# Editing a minibinder against Solanum Rcd1

A site built from helices offers a binder few free backbone groups to pair with, so recognition falls largely to side chains. On this surface of the Solanum cell differentiation protein Rcd1, methionine, cysteine and aliphatic residues lie among amides and charges. The chemical problem was to cover the nonpolar patches without leaving polar groups buried and unpaired.

Target sequence: MLLLEVTSVYRKFSPSMLSMREATRVCCALALFQVLANNPETRRGLIKAKIPCYFYPFLKPCEDHDEPLEHVRITTLGVLGDLTKFDDPYGSQALHLFLESEVVPLCLKCMDACDEMSRKLATLIVMKILTQESGLTYCCATPERFFAIVQVLR

Starting binder, 68 residues: SDRRILRLLPRLQVMLAFVDDGEDTEKKKERLIKVLIKLAVVVFDGDDEDEIEEVADAADDFIDDFLN

Predicted starting complex, target first:
């Protein structure tokens, strides 16, 4: 249901063929996913089902500024921001999912090259990950990640 | 109205993501969540522009009140 709204626009995302109506519906679905992320039980369900992996295509920066895609990216980052609750009993599953995926590299790109709202949310997500010992270790494991983080935080 | 909704939704979602971890956190989140759900539902129900604009007006009023 909500996932179908998200997946329905995959073919239109690159190239950017997303209409204002389609972007509005996807953002509404993402808003409801963010509501689910704010309840510990439903947040756990989203992580167990690996639902955030369906959102990663929306985080890729477009070379052109595209207002509908910008809004979809902001709402996607909002969902991920509320999923970064690593201090509950199942928070290690969420951290593991994010570290094994492209979330950190995508957030760093958003921090460097996106609109102000996307940069703020991506910074929040990265900072929450870096406050975890394994998140910090993972991000510092390669010079490339370390330098990318330092450059963006500067 | 689609443009208006696209401006409101991300703003409300940012506000929800940055709700501080204070004593009132859950109450603030509940208020934001109610506004988000109402806005999303009226868009999905989708055919009454007057209702969509009414809910959008209420969301604008909520944002002003929430920030005060």
């Amino acid at each position: 249901m909500l996932l179908l709204e998200v997946t329905s626009v995959y073919r239109k995302f690159s190239p950017s063929m997303l209409s204002m109506r389609e972007a509005t519906r996807v953002c509404c679905a993402l808003a409801l996913f963010q509501v689910l992320a704010n309840n510990p039980e439903t947040r756990r369900g989203l992580i167990k089902a690996k639902i955030p992996c369906y959102f990663y295509p929306f985080l890729k920066p477009c070379e052109d500024h595209d207002e509908p895609l910008e809004h979809v990216r902001i709402t996607t980052l909002g969902v991920l921001g509320d999923l970064t609750k690593f201090d509950d009993p199942y928070g290690s599953q969420a951290l593991h999912l994010f570290l094994e995926s492209e979330v950190v590299p995508l957030c760093l790109k958003c921090m460097d090259a996106c609109d102000e709202m996307s940069r703020k949310l991506a910074t929040l997500i990265v900072m929450k990950i870096l406050t975890q010992e394994s998140g910090l270790t993972y991000c510092c494991a390669t010079p490339e990640r370390f330098f990318a983080i330092v450059q963006v935080l500067r | 109205s689609d443009r208006r909704i696209l401006r409101l939704l991300p703003r409300l979602q940012v506000m929800l993501a940055f709700v501080d971890d204070g004593e009132d956190t859950e109450k603030k989140k509940e208020r934001l969540i109610k506004v988000l759900i109402k806005l999303a539902v009226v868009v999905f129900d989708g055919d009454d522009e007057d209702e969509i604009e009414e809910v959008a007006d209420a969301a604008d009023d909520f944002i002003d009140d929430f920030l005060n």

All structures and outcomes described here came from a structural model and remain unverified predictions. The binder met the target through its first and second helices. Each design was made from the best one so far, the incumbent, and compared with it.

## 1. P10A

Binder Pro10, in the first helix, rested against target His71, Ile74 and Thr75. Replacing it with alanine was predicted to leave binding about the same, and the incumbent stayed. Ala10 only grazed Ile74 and Thr75. Alanine's greater helix propensity may have offset the lost packing.

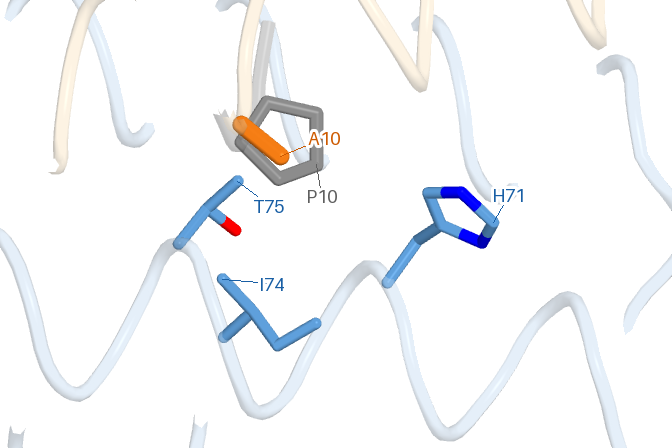
P10A beside target His71, Ile74 and Thr75, with the old side chain gray, the new one orange and target residues blue. Throughout, dashed lines are the polar contacts of just the one model drawn; some don't hold up in repeat predictions, and the text doesn't count them.

## 2. F18E

Further along that helix, binder Phe18 lay on target Lys120, Leu121 and Leu124. Glutamate made no appreciable difference to predicted binding and was not kept. Glu18 had no stable contact, while binder Asp20 gained a salt bridge to target Lys85. Either the aromatic contact contributed little or changes elsewhere compensated.

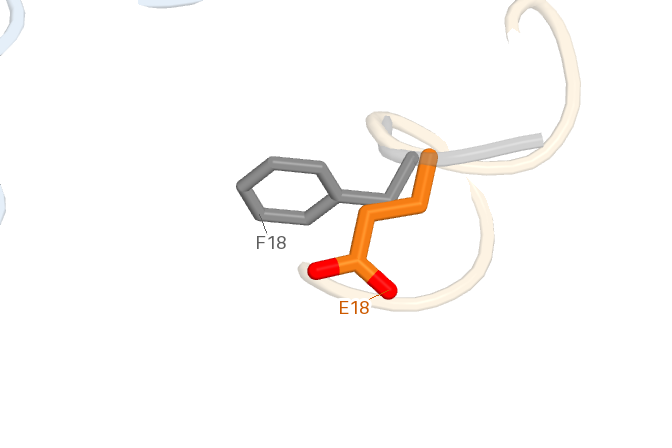
F18E, with the old binder laid onto the new pose and no target residue close enough to be drawn.

## 3. D2T and Q13R

Both edits fell in the first helix. Binder Asp2 touched target Met20 and formed a salt bridge with Arg21; binder Gln13 touched target Ala31 and hydrogen-bonded to Gln34 and the Thr75 backbone. The pair was predicted to weaken binding greatly and was dropped. The model could not place the binder reliably. Losing the salt bridge or crowding a charge into position 13 could have been responsible.

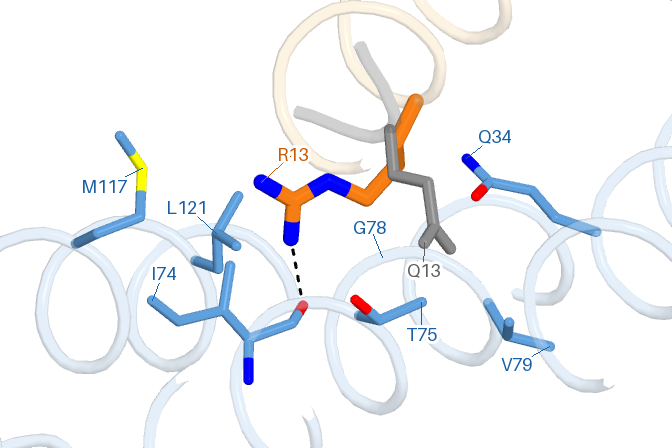
Q13R with target Gln34, Ile74, Thr75, Gly78, Val79, Met117 and Leu121.

## 4. Q13M

This edit removed the amide through which binder Gln13 bonded to target Gln34 and Thr75. Computed binding was essentially unchanged, so the incumbent remained. Met13 lay against target Leu30, Ala31, Gln34 and Thr75 and kept its backbone hydrogen bond to Gln34. Nonpolar packing apparently substituted for the side-chain hydrogen bonds.

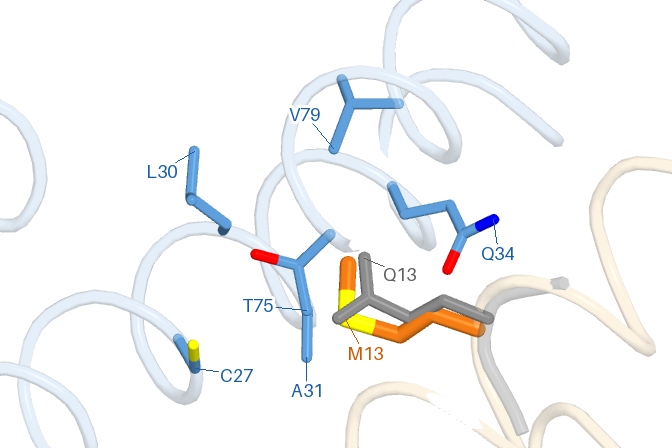
Q13M among target Cys27, Leu30, Ala31, Gln34, Thr75 and Val79.

## 5. D2A and Q13P

Alanine replaced binder Asp2, the partner of target Arg21, and proline replaced binder Gln13, beside target Gln34 and Thr75. This design was predicted to bind far more weakly and was discarded. No dependable binding geometry emerged. Proline lacks a backbone NH and may have distorted the helix, but the missing aspartate was an equally open explanation.

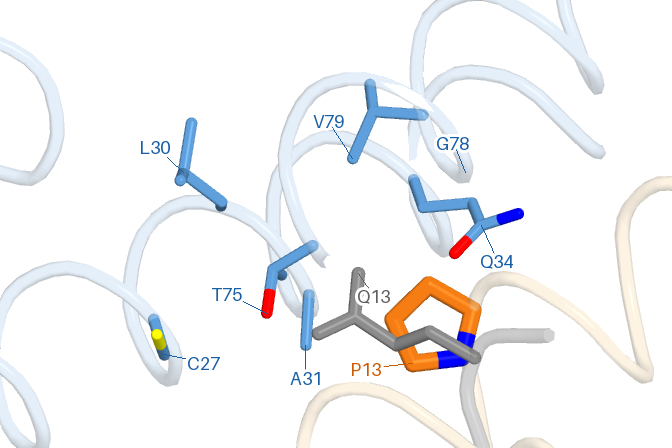
Q13P with target Cys27, Leu30, Ala31, Gln34, Thr75, Gly78 and Val79.

## 6. R3L and L16V

In the first helix, binder Arg3 touched target Met20 and paired with Glu67, while binder Leu16 leaned on target Gln34 and Asn38. Together the edits were computed to be highly unfavorable, and the incumbent stood. The binder's placement became uncertain. Leucine cannot form a salt bridge, and valine is shorter than leucine and less suited to helices, so either edit could have contributed.

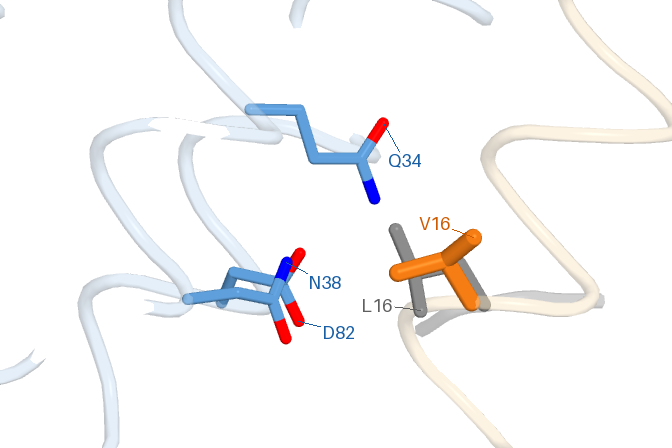
L16V near target Gln34, Asn38 and Asp82.

## 7. F44M

Binder Phe44, in the second helix, contacted target Glu5, Arg25, Cys28, Ala29 and Leu32. Methionine was predicted to strengthen binding, and this design became the incumbent. Met44 touched Glu5 and Cys28, and its backbone hydrogen-bonded to Arg25. Binder Asp21 also gained a salt bridge to target Lys85. A flexible chain may have let the helix settle better than the rigid ring did, despite less extensive packing.

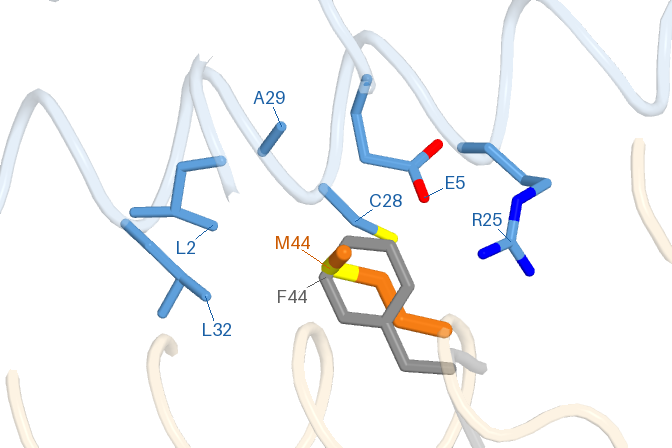
F44M with target Leu2, Glu5, Arg25, Cys28, Ala29 and Leu32.

## 8. L16F and F18N

These edits replaced binder Leu16, against target Gln34 and Asn38, and binder Phe18, against target Lys120, Leu121 and Leu124. The combination was predicted to weaken binding and was set aside. Phe16 added a contact with target Val35, Asn18 found no lasting partner, and binder Leu6 lost its backbone hydrogen bond to target His71. Since glutamate had been tolerated at position 18, bulk at 16 was the likelier cause, though it was not isolated.

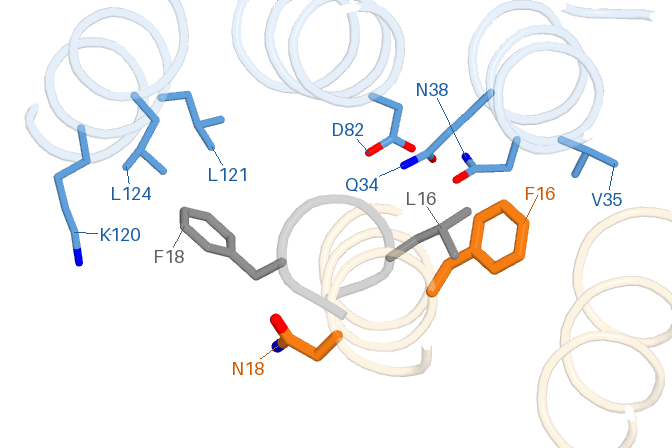
L16F and F18N with target Gln34, Val35, Asn38, Asp82, Lys120, Leu121 and Leu124.

## 9. K29L

Binder Lys29, in the second helix, hydrogen-bonded to target Asn38 but sat near the like charge of target Lys85. With leucine there, predicted binding held level, and the edit was not adopted. Leu29 made no persistent contact. Relief of the repulsion may have balanced the lost hydrogen bond.

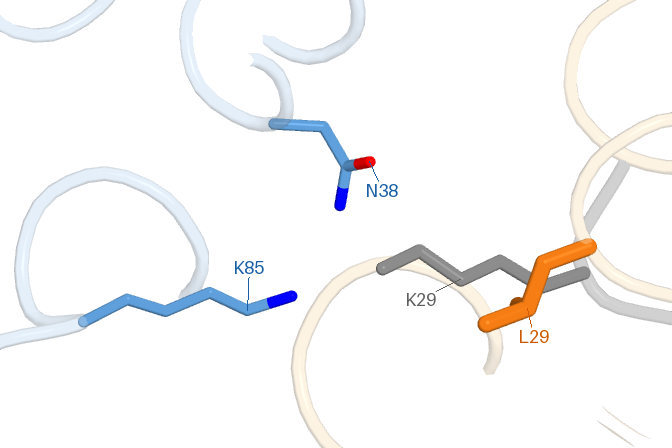
K29L near target Asn38 and Lys85.

## 10. A40V

Binder Ala40 faced target Cys28 and Leu32 from the second helix. Valine was computed to be roughly neutral, leaving the incumbent in place. Val40 touched the same residues, suggesting that the patch had room for a larger side chain but offered it nothing new.

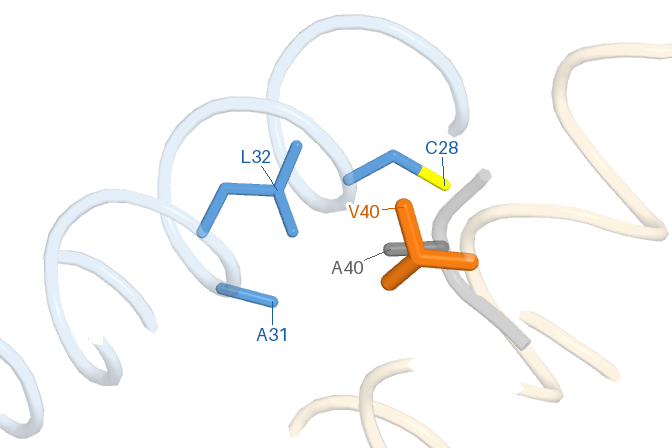
A40V against target Cys28, Ala31 and Leu32.

## 11. L16R

Arginine alone replaced binder Leu16, which lay on target Gln34 and Asn38. Binding was predicted to weaken sharply, and the edit was rejected. The model found no trustworthy arrangement of the complex. Together with the valine and phenylalanine designs, this suggested that the position depended on leucine's size and shape, even though its partners were polar.

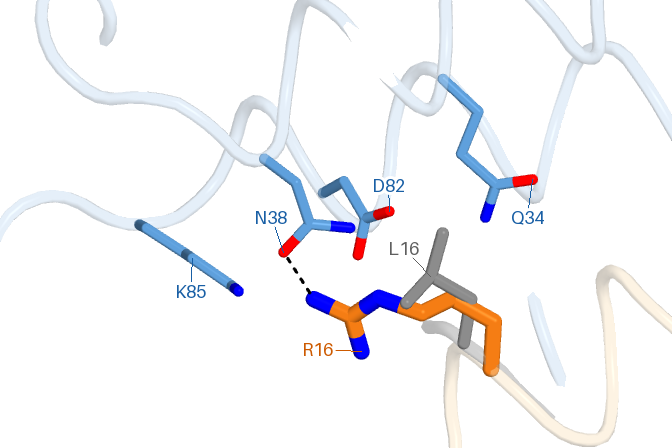
L16R with target Gln34, Asn38, Asp82 and Lys85.

## 12. L9V and V14M

On the first helix, binder Leu9 covered target Cys27 and Cys28, and binder Val14 touched target Leu121. The edited binder was predicted to bind more weakly and was not retained. Val9 reached only Cys27, Met14 still touched Leu121, and binder Pro10 lost contact with target Ile74 and Thr75. Shortening residue 9 plausibly loosened the packing, although the larger residue at 14 could also have shifted the helix.

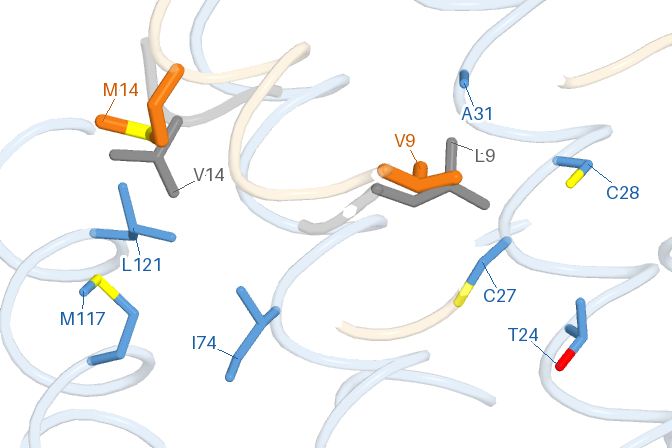
L9V and V14M with target Thr24, Cys27, Cys28, Ala31, Ile74, Met117 and Leu121.

## 13. I37V

Binder Ile37, in the second helix, touched target Val35. Trimming it to valine left computed binding much as before, and the incumbent was kept. Val37 contacted both Val35 and Leu32 of the target, so isoleucine's extra carbon seemed dispensable.

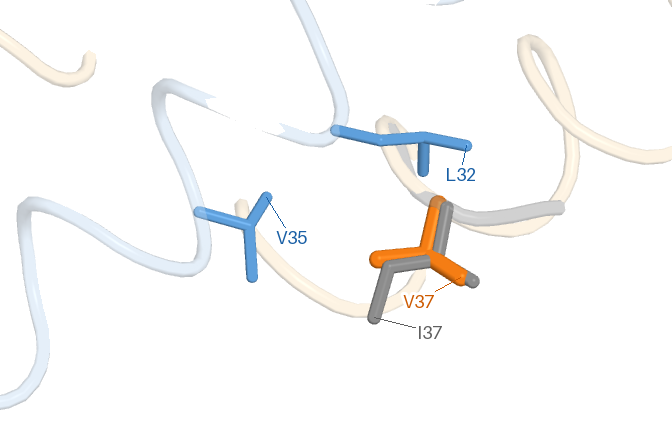
I37V beside target Leu32 and Val35.

## 14. L6A and I33V

Binder Leu6 nestled among target Met20, Ala23, Thr24, Cys27 and His71, while binder Ile33, on the second helix, touched target Val35. Shrinking both was computed to be unfavorable, and neither edit was carried forward. Ala6 held on only to His71, whereas Val33 kept its contact. The vacated space at position 6 was the more probable cause, though that edit was not tried alone.

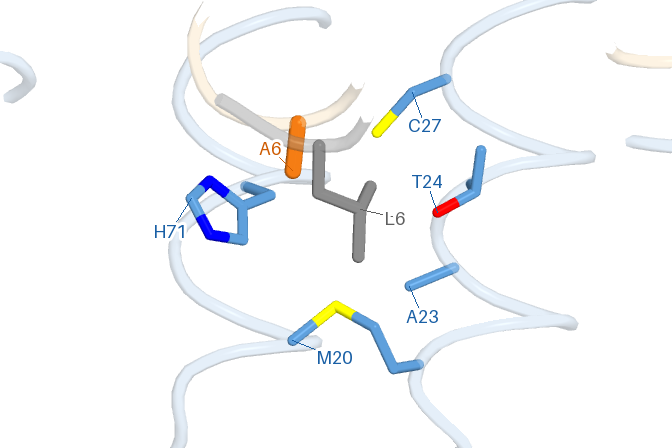
L6A with target Met20, Ala23, Thr24, Cys27 and His71.

## 15. Q13T

Threonine offered a short, branched alcohol in place of binder Gln13, which touched target Ala31 and bonded to Gln34 and Thr75. No clear change in binding was predicted, and the incumbent continued. Thr13 preserved the packing and the backbone bond to Gln34, but its hydroxyl made no hydrogen bond to the target. A new contact between binder Ala17 and target Gly78 may have helped compensate.

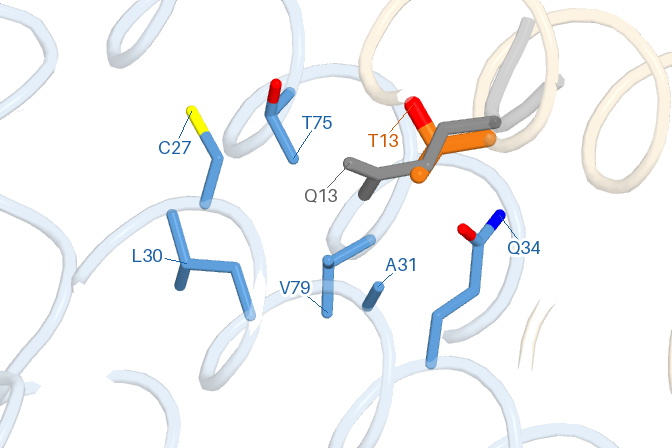
Q13T among target Cys27, Leu30, Ala31, Gln34, Thr75 and Val79.

## 16. D61K

Binder Asp61, in the third helix, had no regular contact with the target. Reversing its charge had little effect on predicted binding, and the edit was left out. Lys61 likewise made no contact, consistent with a position outside the interface.

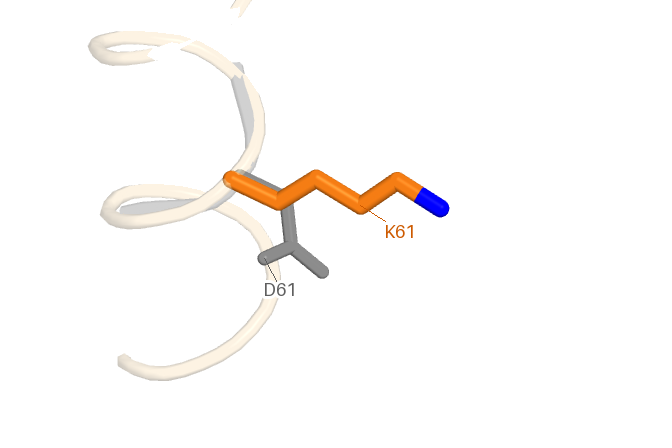
D61K, with no target residue close enough to be drawn.

## 17. I37K and M44R

Both edits put positive charge on the second helix. Binder Ile37 touched target Val35; binder Met44 touched target Glu5 and Cys28 and bonded through its backbone to Arg25. The design was predicted to bind more tightly and became the incumbent. Lys37 still lay on Val35, Arg44 moved onto target Leu32, and binder Lys29 and Ile33 gained packing against target Asn38. Long aliphatic stems can cover nonpolar surface while their charges stay solvated. However, no new salt bridge appeared, so the contacts did not clearly explain the gain or assign it to either edit.

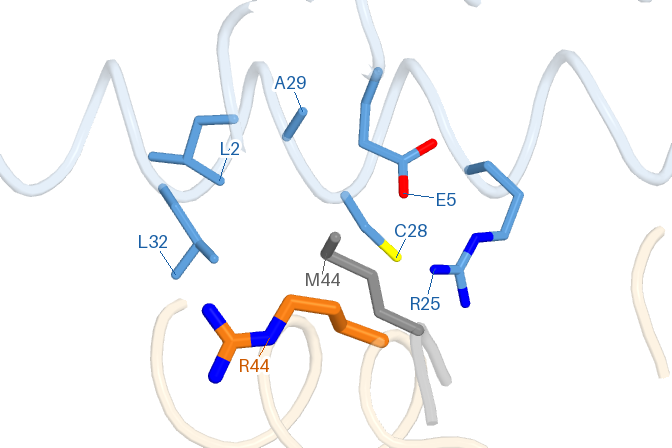
M44R with target Leu2, Glu5, Arg25, Cys28, Ala29 and Leu32.

## 18. Q13S

Serine replaced binder Gln13, which still touched target Ala31 and hydrogen-bonded to Gln34 and the Thr75 backbone. The edit was predicted to strengthen binding, giving a new incumbent. Ser13 gave up Ala31 but kept the hydrogen bonds, and binder Ala17 came to rest on target Gly78 and Gly81. Serine may have let the helix sit closer while preserving the side-chain bonds that methionine and threonine had lost.

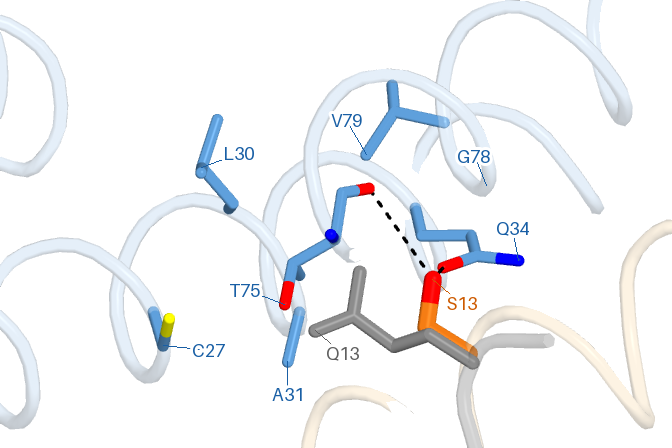
Q13S among target Cys27, Leu30, Ala31, Gln34, Thr75, Gly78 and Val79.

## What the target wants

Design 18 was the best overall. It carried Q13S, I37K and F44R, the last by way of methionine, and was predicted to bind far more tightly than the starting binder, with a confidently modelled interface.

Final sequence: SDRRILRLLPRLSVMLAFVDDGEDTEKKKERLIKVLKKLAVVVRDGDDEDEIEEVADAADDFIDDFLN

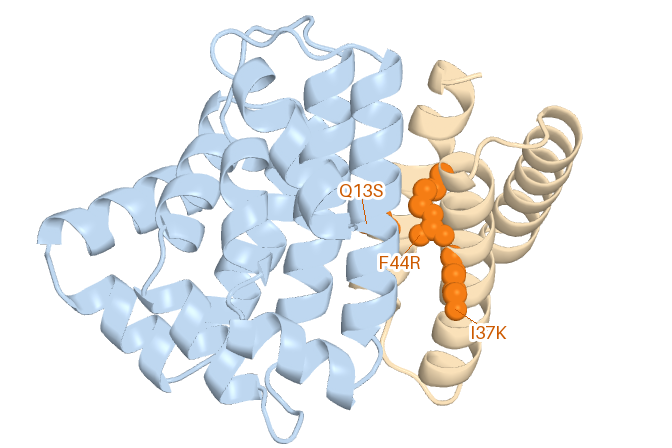
The final complex, with the target pale blue, the binder pale orange and side chains that differ from the start as orange spheres.

The predictions favored a first helix anchored by leucines: binder Leu6 between target Met20, Cys27 and His71, Leu9 over Cys27 and Cys28, and Leu16 against Gln34. Of these, only Leu16 was edited alone. Binder position 13 did best with a small hydrogen-bonding side chain facing target Gln34 and Thr75. Binder Asp2 and Arg3, paired with target Arg21 and Glu67, seemed worth preserving, although their replacements always came with another edit.

On the second helix, the predictions favored a flexible side chain over phenylalanine at binder position 44, with Arg44 and Lys37 together lying on target Leu32 and Val35. Binder positions 10, 18, 29, 40 and 61 tolerated the single edits tried, without predicted benefit. The clearest thing to avoid was arginine at binder position 16. Paired edits also argued, less firmly, against valine or phenylalanine there, shorter side chains at 6 and 9, and proline or arginine at 13.